# Side-chain requirements for a nanobody against a DUF1820 protein

The target is a DUF1820 domain-containing protein, of which the sequence studied here may be a single domain.

Target sequence: MTKRESPIYKVIFLNQGQVFEMYAKQIYQSDLWGFLEVEEFVFGERTTVVVDPSEEKLKAQFEGVVRSFVPMHSIVRIDEVERMGTPKISEAKGTGNVMPFPVPMPEK

The binder is a nanobody of 113 residues.

Starting design: QVQLQESGGGLVQPGGSLRLSCAASGTSAFKILGGWYRQAPGKERELVASIFSNGKTNYAESVEGRFTISRDNVKNTLYLQMNSLKPEDTAMYYCRDFSSGSWGQGTQVTVSS

Predicted structure:
């Protein structure tokens, strides 16, 4: 039994006001304090004829990227998944529940 | 869904020790990355310590050598051992499970002369 499905990590993080949902085969803690290193980003060949514009933007942004240093304070969550979904990029506006930290109600 | 509950905070004298615990319920937690954060009044929440799936730990410079993060995968619990406590360590301490994105409600640590 040499075949185990390699883990795929779904990493959700904030960058410049946008929410990134990315898939990668490697993550590990960086020697740079407060950063997670994310490598081997995956983008799927879809079985559908409909191209996801969000994934197209991500493929273009990550073309040639070997590794990304993602600040841990920007990470919303990380899932180990059995297979990749569709990588997405969306606006973070009005998304308090996707923030890395709870957004307190007022009086602060 | 994961629910996190911190405990072990309290009032302690400078130089004292406390051990914080973060028990997760509902499902397994801290498998990929777990962390302890703190927030002093009027300040931003800051990462204090983290532990990765392979057991590697990292610490903020201000606590390195004094704090130790650990994890018990059987008990589904994250720990922070805090030694040689200083007044500057006074804050609300929060645990975080990055695999669910969940935060605990926090436990207060007060170090006072």
């Amino acid at each position: 039994m040499t075949k185990r499905e390699s883990p795929i990590y779904k990493v959700i993080f904030l960058n410049q006001g946008q929410v990134f949902e990315m898939y990668a085969k490697q993550i590990y803690q960086s020697d740079l304090w407060g950063f997670l290193e994310v490598e081997e980003f995956v983008f799927g060949e879809r079985t559908t004829v409909v191209v996801d514009p969000s994934e197209e933007k991500l493929k273009a942004q990550f073309e040639g990227v070997v590794r990304s240093f993602v600040p841990m304070h920007s990470i919303v969550r990380i899932d180990e998944v059995e297979r990749m979904g569709t990588p997405k990029i969306s606006e973070a506006k009005g998304t308090g529940n996707v923030m890395p930290f709870p957004v307190p109600m007022p009086e602060k | 869904q994961v629910q996190l509950q911190e405990s072990g905070g309290g009032l302690v004298q400078p130089g004292g020790s406390l051990r914080l615990s973060c028990a997760a319920s509902g499902t397994s937690a801290f498998k990929i990355l777990g962390g302890w954060y703190r927030q002093a009044p009027g300040k931003e929440r800051e990462l204090v310590a983290s532990i990765f799936s392979n057991g590697k730990t990292n610490y903020a410079e201000s606590v390195e050598g004094r704090f130790t993060i650990s994890r018990d995968n059987v008990k589904n619990t994250l720990y922070l051992q805090m030694n040689s406590l200083k007044p500057e360590d006074t804050a609300m301490y929060y645990c975080r499970d990055f695999s669910s994105g969940s935060w605990g409600q926090g436990t207060q640590v007060t170090v006072s002369s």

The site takes in target residues 27–33, the stretch from Met72 to the strand ending at Glu80, Tyr9, and a loop around Phe101. Numbering is sequential along each chain and follows no antibody scheme. All structures and binding changes are computed predictions rather than measurements. Every replacement is in the binder, and each candidate is built on and compared with the running best, initially the starting design.

## 1. Phe52→Trp

In a word, the prediction for Phe52→Trp is worse. In CDR2, Phe52 lies against target Ile27, Tyr28 and Gln29. With tryptophan the complex has no reliable pose, which suggests that the larger ring is hard to accommodate. Phenylalanine stays.

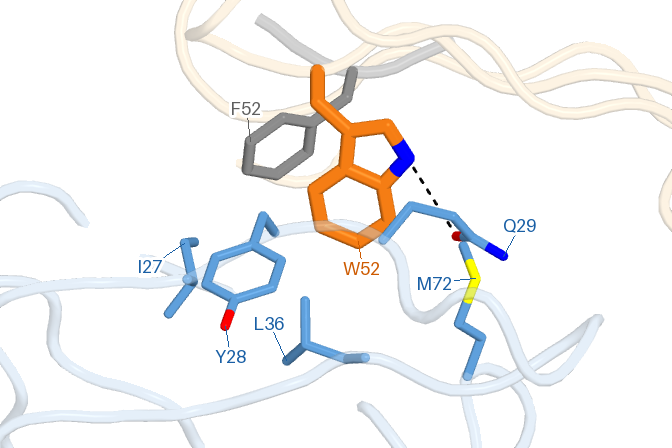
Phe52→Trp near target Ile27, Tyr28 and Gln29, with the old side chain gray, the new one orange and target residues blue. These views use one predicted model apiece and draw its polar contacts as dashes; the discussion ignores those that don't recur across predictions.

## 2. Asn58→Gly/Phe98→Tyr

The Asn58→Gly/Phe98→Tyr variant is predicted to bind far better. In CDR2, glycine gives up the asparagine's hydrogen bond to the target Ser30 backbone and most of its contact with target Gln29 and Trp33. In CDR3, tyrosine preserves the packing on target Met72 and Ile75 and the backbone pairing with target Ile78, and adds a hydrogen bond to the Met72 backbone.

Binder Leu47 and Ser50 also come to rest on target Met72, so the surfaces may be seating more closely. Neither replacement can take sole credit, and both enter the running best.

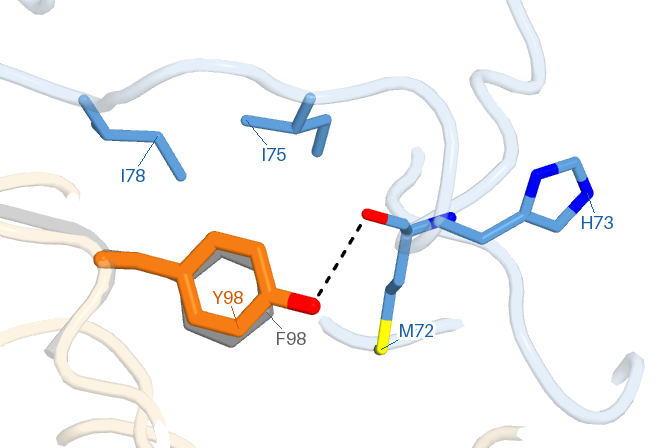
Phe98→Tyr with target Met72, His73, Ile75 and Ile78.

## 3. Ser53→Lys/Tyr59→Gln

In the Ser53→Lys/Tyr59→Gln variant, predicted recognition of the target improves. Both positions are at the CDR2 periphery: Ser53 has no stable contact, lysine just reaches target Tyr9, and either residue at 59 only grazes target Trp33. The gain may be indirect, since binder Tyr37 acquires a hydrogen bond to the target Met72 backbone and binder Ser50 now meets target Trp33. Both replacements are carried forward.

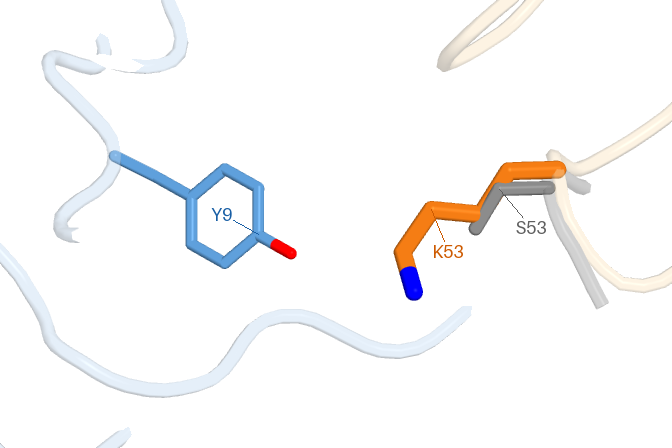
Ser53→Lys beside target Tyr9.

## 4. Gly58→Tyr/Gln59→Tyr

The computed verdict on Gly58→Tyr/Gln59→Tyr is far worse. Unlike glycine, Tyr58 presses against target Gln29 and Trp33 and bonds to the Gln29 backbone, while position 59 remains marginal. However, the two binder contacts just gained by Tyr37 and Ser50 disappear. Added bulk may be disturbing the fit nearby, and the pair is discarded.

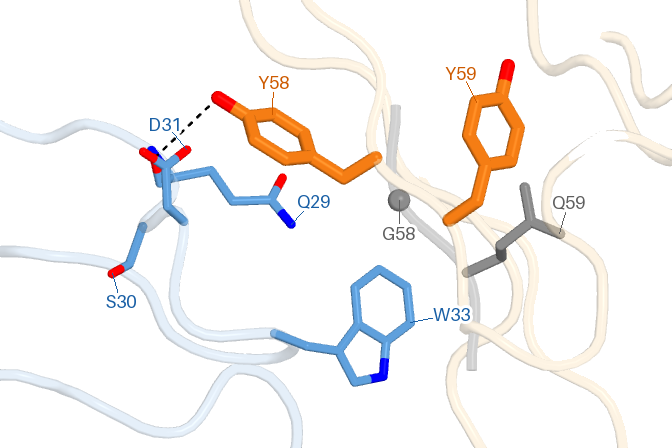
Gly58→Tyr/Gln59→Tyr with target Gln29, Ser30, Asp31 and Trp33.

## 5. Ile32→Leu/Ser50→Asp

The Ile32→Leu/Ser50→Asp variant is expected to bind less well. In CDR1, leucine extends the contact with target Ile78 to Tyr9 and Ile27. In CDR2, aspartate retains the serine's hydrogen bond to target Gln29 but leaves target Met72, and binder Lys56 loses its backbone bond to Gln29. A charge beside nonpolar side chains is a plausible cost, though it is not tested alone. Neither replacement is kept.

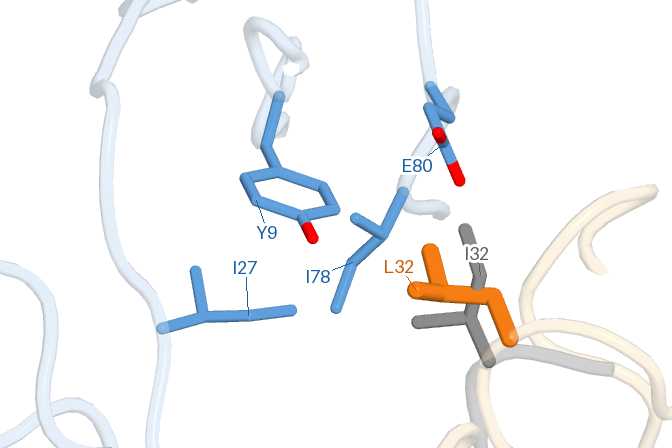
Ile32→Leu among target Tyr9, Ile27, Ile78 and Glu80.

## 6. Leu33→Asp

In the Leu33→Asp variant, modelled recognition is much poorer. This CDR1 leucine rests on target Met72, and with aspartate no dependable pose emerges. The likely reason is that a carboxylate is costly to strip of water and finds no compensation against methionine. Leucine remains.

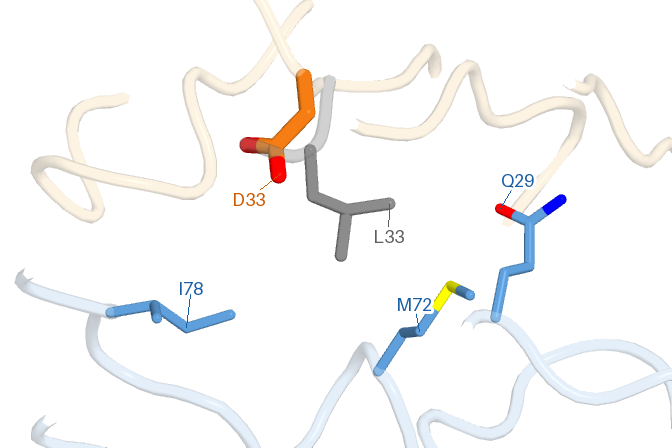
Leu33→Asp laid onto the earlier design's pose, with target Gln29, Met72 and Ile78.

## 7. Ser50→Val/Lys53→Tyr

Summed up briefly, Ser50→Val/Lys53→Tyr is predicted to be far worse. Valine still touches target Trp33 and Met72 but has no hydroxyl to bond with target Gln29. Tyr53, like the lysine, makes only glancing contact, and binder Leu33 slips off target Met72. The missing hydrogen bond may contribute, but the two effects cannot be separated. The running best stands.

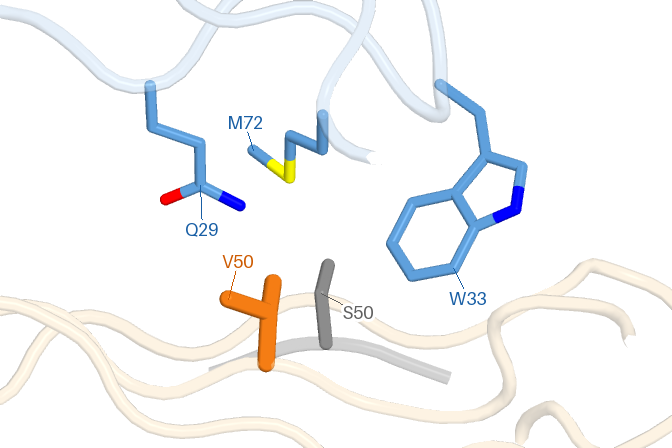
Ser50→Val with target Gln29, Trp33 and Met72.

## 8. Gly101→Tyr

The Gly101→Tyr variant is predicted to bind better. Glycine at this CDR3 position scarcely reaches target Val76 and Arg77, whereas the ring lies against both, probably covering exposed surface on the strand. Binder Ser99 also gains a hydrogen bond to the target Ile78 backbone. The improvement comes even though binder Tyr37 and Tyr98 lose their bonds to the target Met72 backbone. Tyr101 joins the running best.

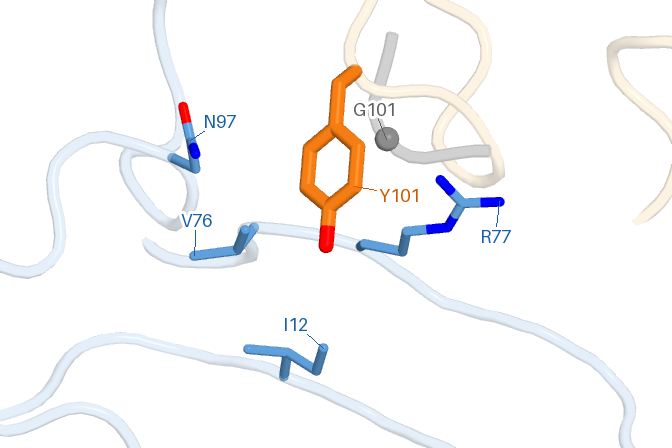
Gly101→Tyr with target Ile12, Val76, Arg77 and Asn97.

## 9. Tyr101→Phe

In the Tyr101→Phe variant, computed recognition is essentially intact. Phenylalanine covers target Val76 and Arg77 just as tyrosine does, implying that the ring matters more than its hydroxyl. With nothing gained, tyrosine is retained.

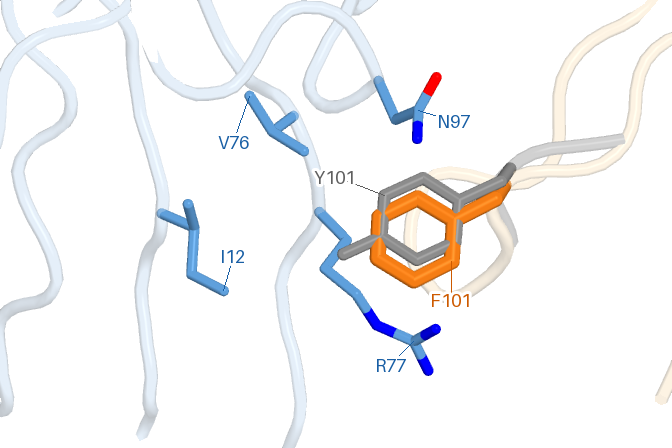
Tyr101→Phe with target Ile12, Val76, Arg77 and Asn97.

## 10. Leu33→Glu/Tyr101→Leu

The prediction for Leu33→Glu/Tyr101→Leu is, in short, far worse. The pair removes the leucine on target Met72 and the ring on target Val76 and Arg77, and no credible pose remains. The earlier aspartate result makes the charge at binder position 33 the likelier cause, leaving Leu101 unjudged. Both are dropped.

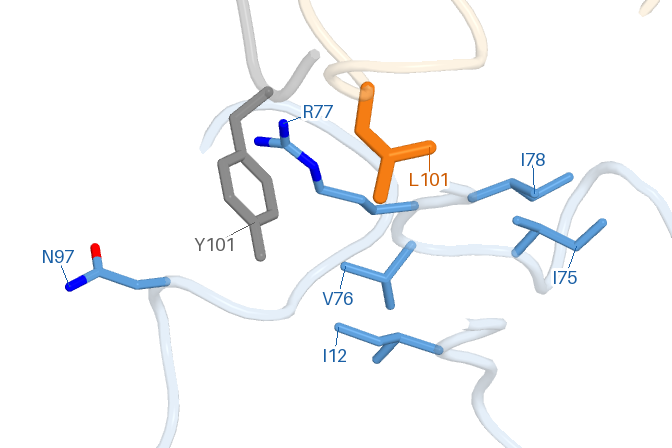
Tyr101→Leu laid onto the earlier design's pose, with target Val76, Arg77 and their neighbours.

## 11. Phe52→Lys/Lys53→Ile

The Phe52→Lys/Lys53→Ile variant is expected to bind far more weakly. In the running best, Phe52 contacts target Ile27, Tyr28, Gln29 and Leu36, and Lys53 now lies on target Tyr9. The variant cannot be placed with confidence and is set aside. A flexible, charged chain probably fills the phenylalanine's place poorly, although Ile53 may share the blame.

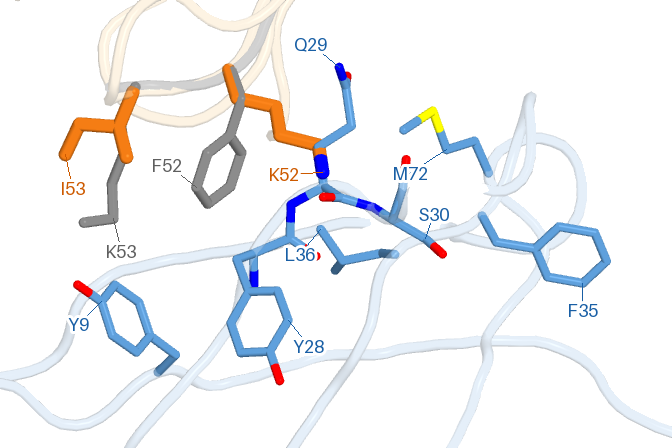
Phe52→Lys/Lys53→Ile laid onto the earlier design's pose, with target residues including Tyr9, Tyr28, Gln29 and Leu36.

## 12. Thr57→Arg/Tyr98→Trp

In the Thr57→Arg/Tyr98→Trp variant, predicted recognition is about the same. Either residue at CDR2 position 57 merely brushes target Gln29. Trp98 keeps the tyrosine's contacts, adds packing on target Ile78 and restores a hydrogen bond to the target Met72 backbone, while binder Trp103 leaves target Pro102. The larger ring appears to fit without net benefit, and the running best is unchanged.

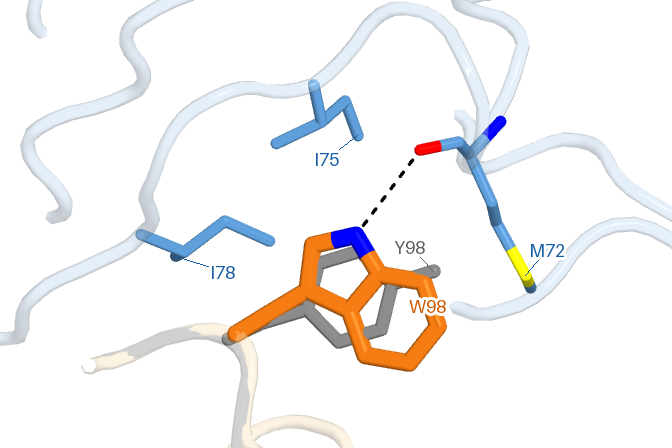
Tyr98→Trp with target Met72, Ile75 and Ile78.

## 13. Gly58→Tyr

Taken alone, Gly58→Tyr is computed to be far worse. The ring again meets target Gln29 and Trp33, but binder Ser50 loses its packing on target Trp33 and Met72, and binder Lys53 leaves target Tyr9. This time the loss belongs to position 58, where a large side chain seems to prop the surfaces apart. Glycine stays.

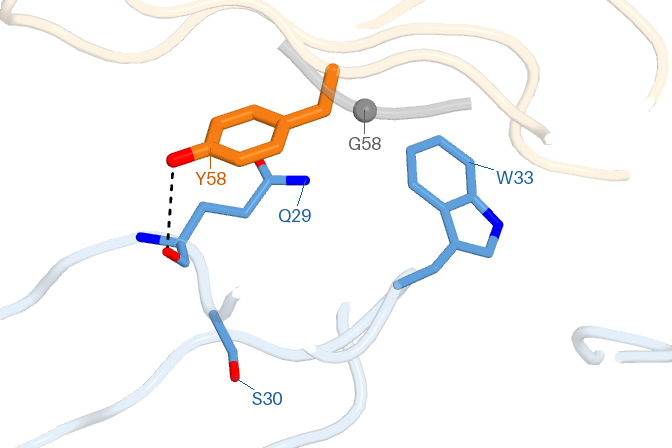
Gly58→Tyr with target Gln29, Ser30 and Trp33.

## 14. Tyr98→Trp/Tyr101→Phe

The Tyr98→Trp/Tyr101→Phe variant is predicted to bind about as well as the running best. Trp98 holds target Met72, Ile75 and Ile78 and again bonds to the Met72 backbone, while binder Phe101 still covers target Val76 and Arg77. Both CDR3 positions thus seem to accept more than one aromatic residue. The tyrosines are kept.

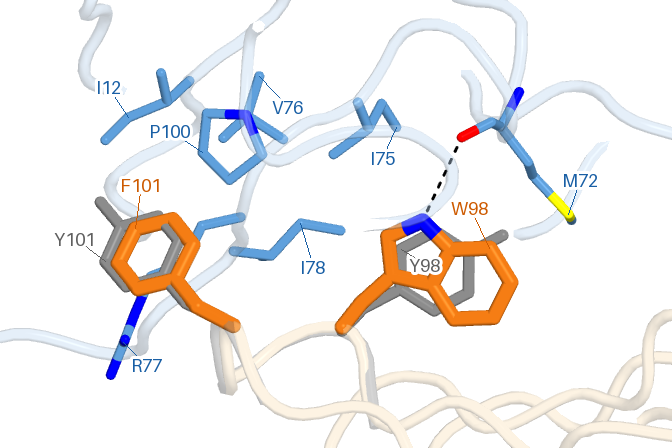
Tyr98→Trp/Tyr101→Phe with target residues including Met72, Ile75, Val76, Arg77 and Ile78.

## 15. Ser50→Asn/Arg96→His

In the Ser50→Asn/Arg96→His variant, modelled recognition is much poorer. Asparagine, like aspartate, bonds to target Gln29 but loses target Met72. In CDR3, Arg96 donates hydrogen bonds to the backbone of target Ile75 and Val76, whereas the shorter histidine makes no lasting contact. Either loss could matter, and neither replacement is adopted.

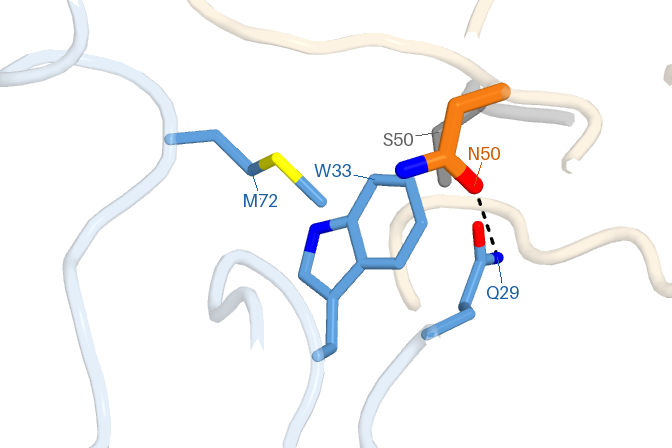
Ser50→Asn with target Gln29, Trp33 and Met72.

## 16. Ser99→Ile

Put simply, the prediction for Ser99→Ile is far worse. This CDR3 serine bonds to target Arg77 through its backbone and to the target Ile78 backbone through its hydroxyl. Isoleucine preserves only the first bond, so the strand edge appears to need a small polar partner here. Serine remains.

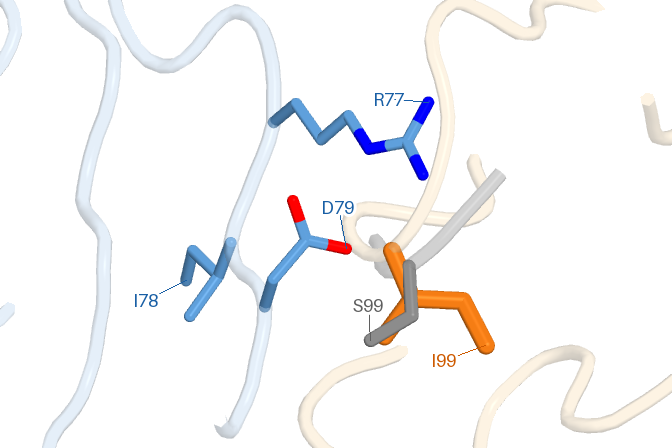
Ser99→Ile with target Arg77, Ile78 and Asp79.

## 17. Ser50→Thr

The Ser50→Thr variant is expected to bind about equally well. Threonine maintains both the hydrogen bond to target Gln29 and the packing on target Trp33 and Met72, a combination that valine, aspartate and asparagine each lack. A small hydroxyl-bearing residue seems to suffice, and serine is retained.

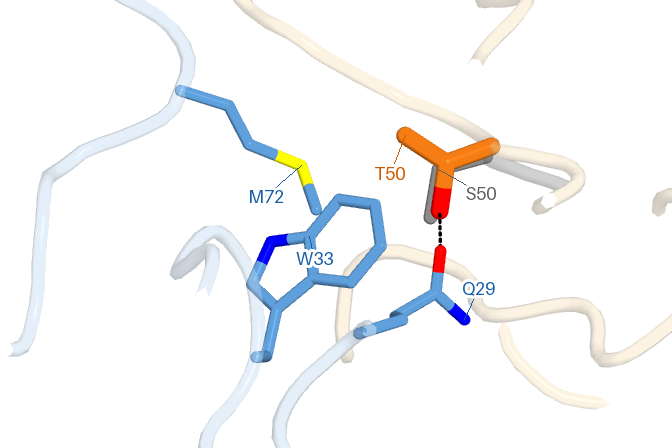
Ser50→Thr with target Gln29, Trp33 and Met72.

## The resulting design

The best design overall is candidate 8, which carries Ser53→Lys/Asn58→Gly/Tyr59→Gln/Phe98→Tyr/Gly101→Tyr. It is predicted to bind far better than the starting design, with a confidently modelled interface.

Final design: QVQLQESGGGLVQPGGSLRLSCAASGTSAFKILGGWYRQAPGKERELVASIFKNGKTGQAESVEGRFTISRDNVKNTLYLQMNSLKPEDTAMYYCRDYSSYSWGQGTQVTVSS

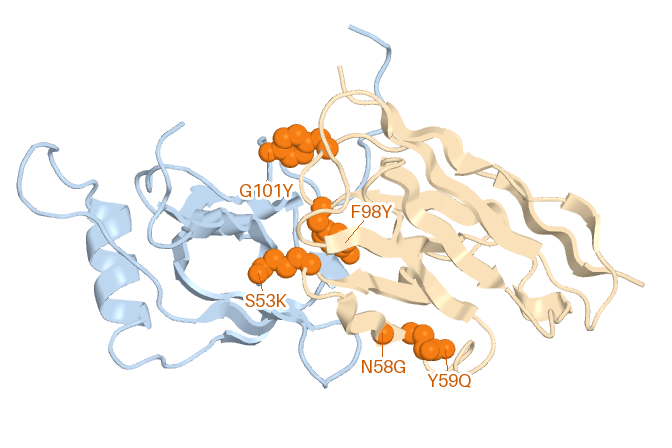
The whole final complex, with the target pale blue, the binder pale orange and side chains that differ from the start as orange spheres.

## What the target asks of a binder

Along target residues 72–78, the predictions favor aromatic packing combined with hydrogen bonds to the backbone. In the binder, this means tyrosine or tryptophan at 98, tyrosine or phenylalanine at 101, serine at 99 and probably arginine at 96. Target Met72 appears to need a nonpolar neighbour such as binder Leu33.

Around target residues 27–33, they favor phenylalanine at binder position 52, serine or threonine at 50, and glycine at 58. Binder Lys56 forms a salt bridge with target Asp31, and the framework contributes Leu47 and Ala60 against target Trp33 and Tyr37, Arg45 and Trp103 against target Phe101, although none of these is varied.

The binder changes to avoid, on these predictions, are an acidic residue at 33, tryptophan or probably lysine at 52, isoleucine at 99 and tyrosine at 58. An added ring is favored where it covers open surface, as at 101, and disfavored where it seems to cost its neighbours their contacts, as at 58.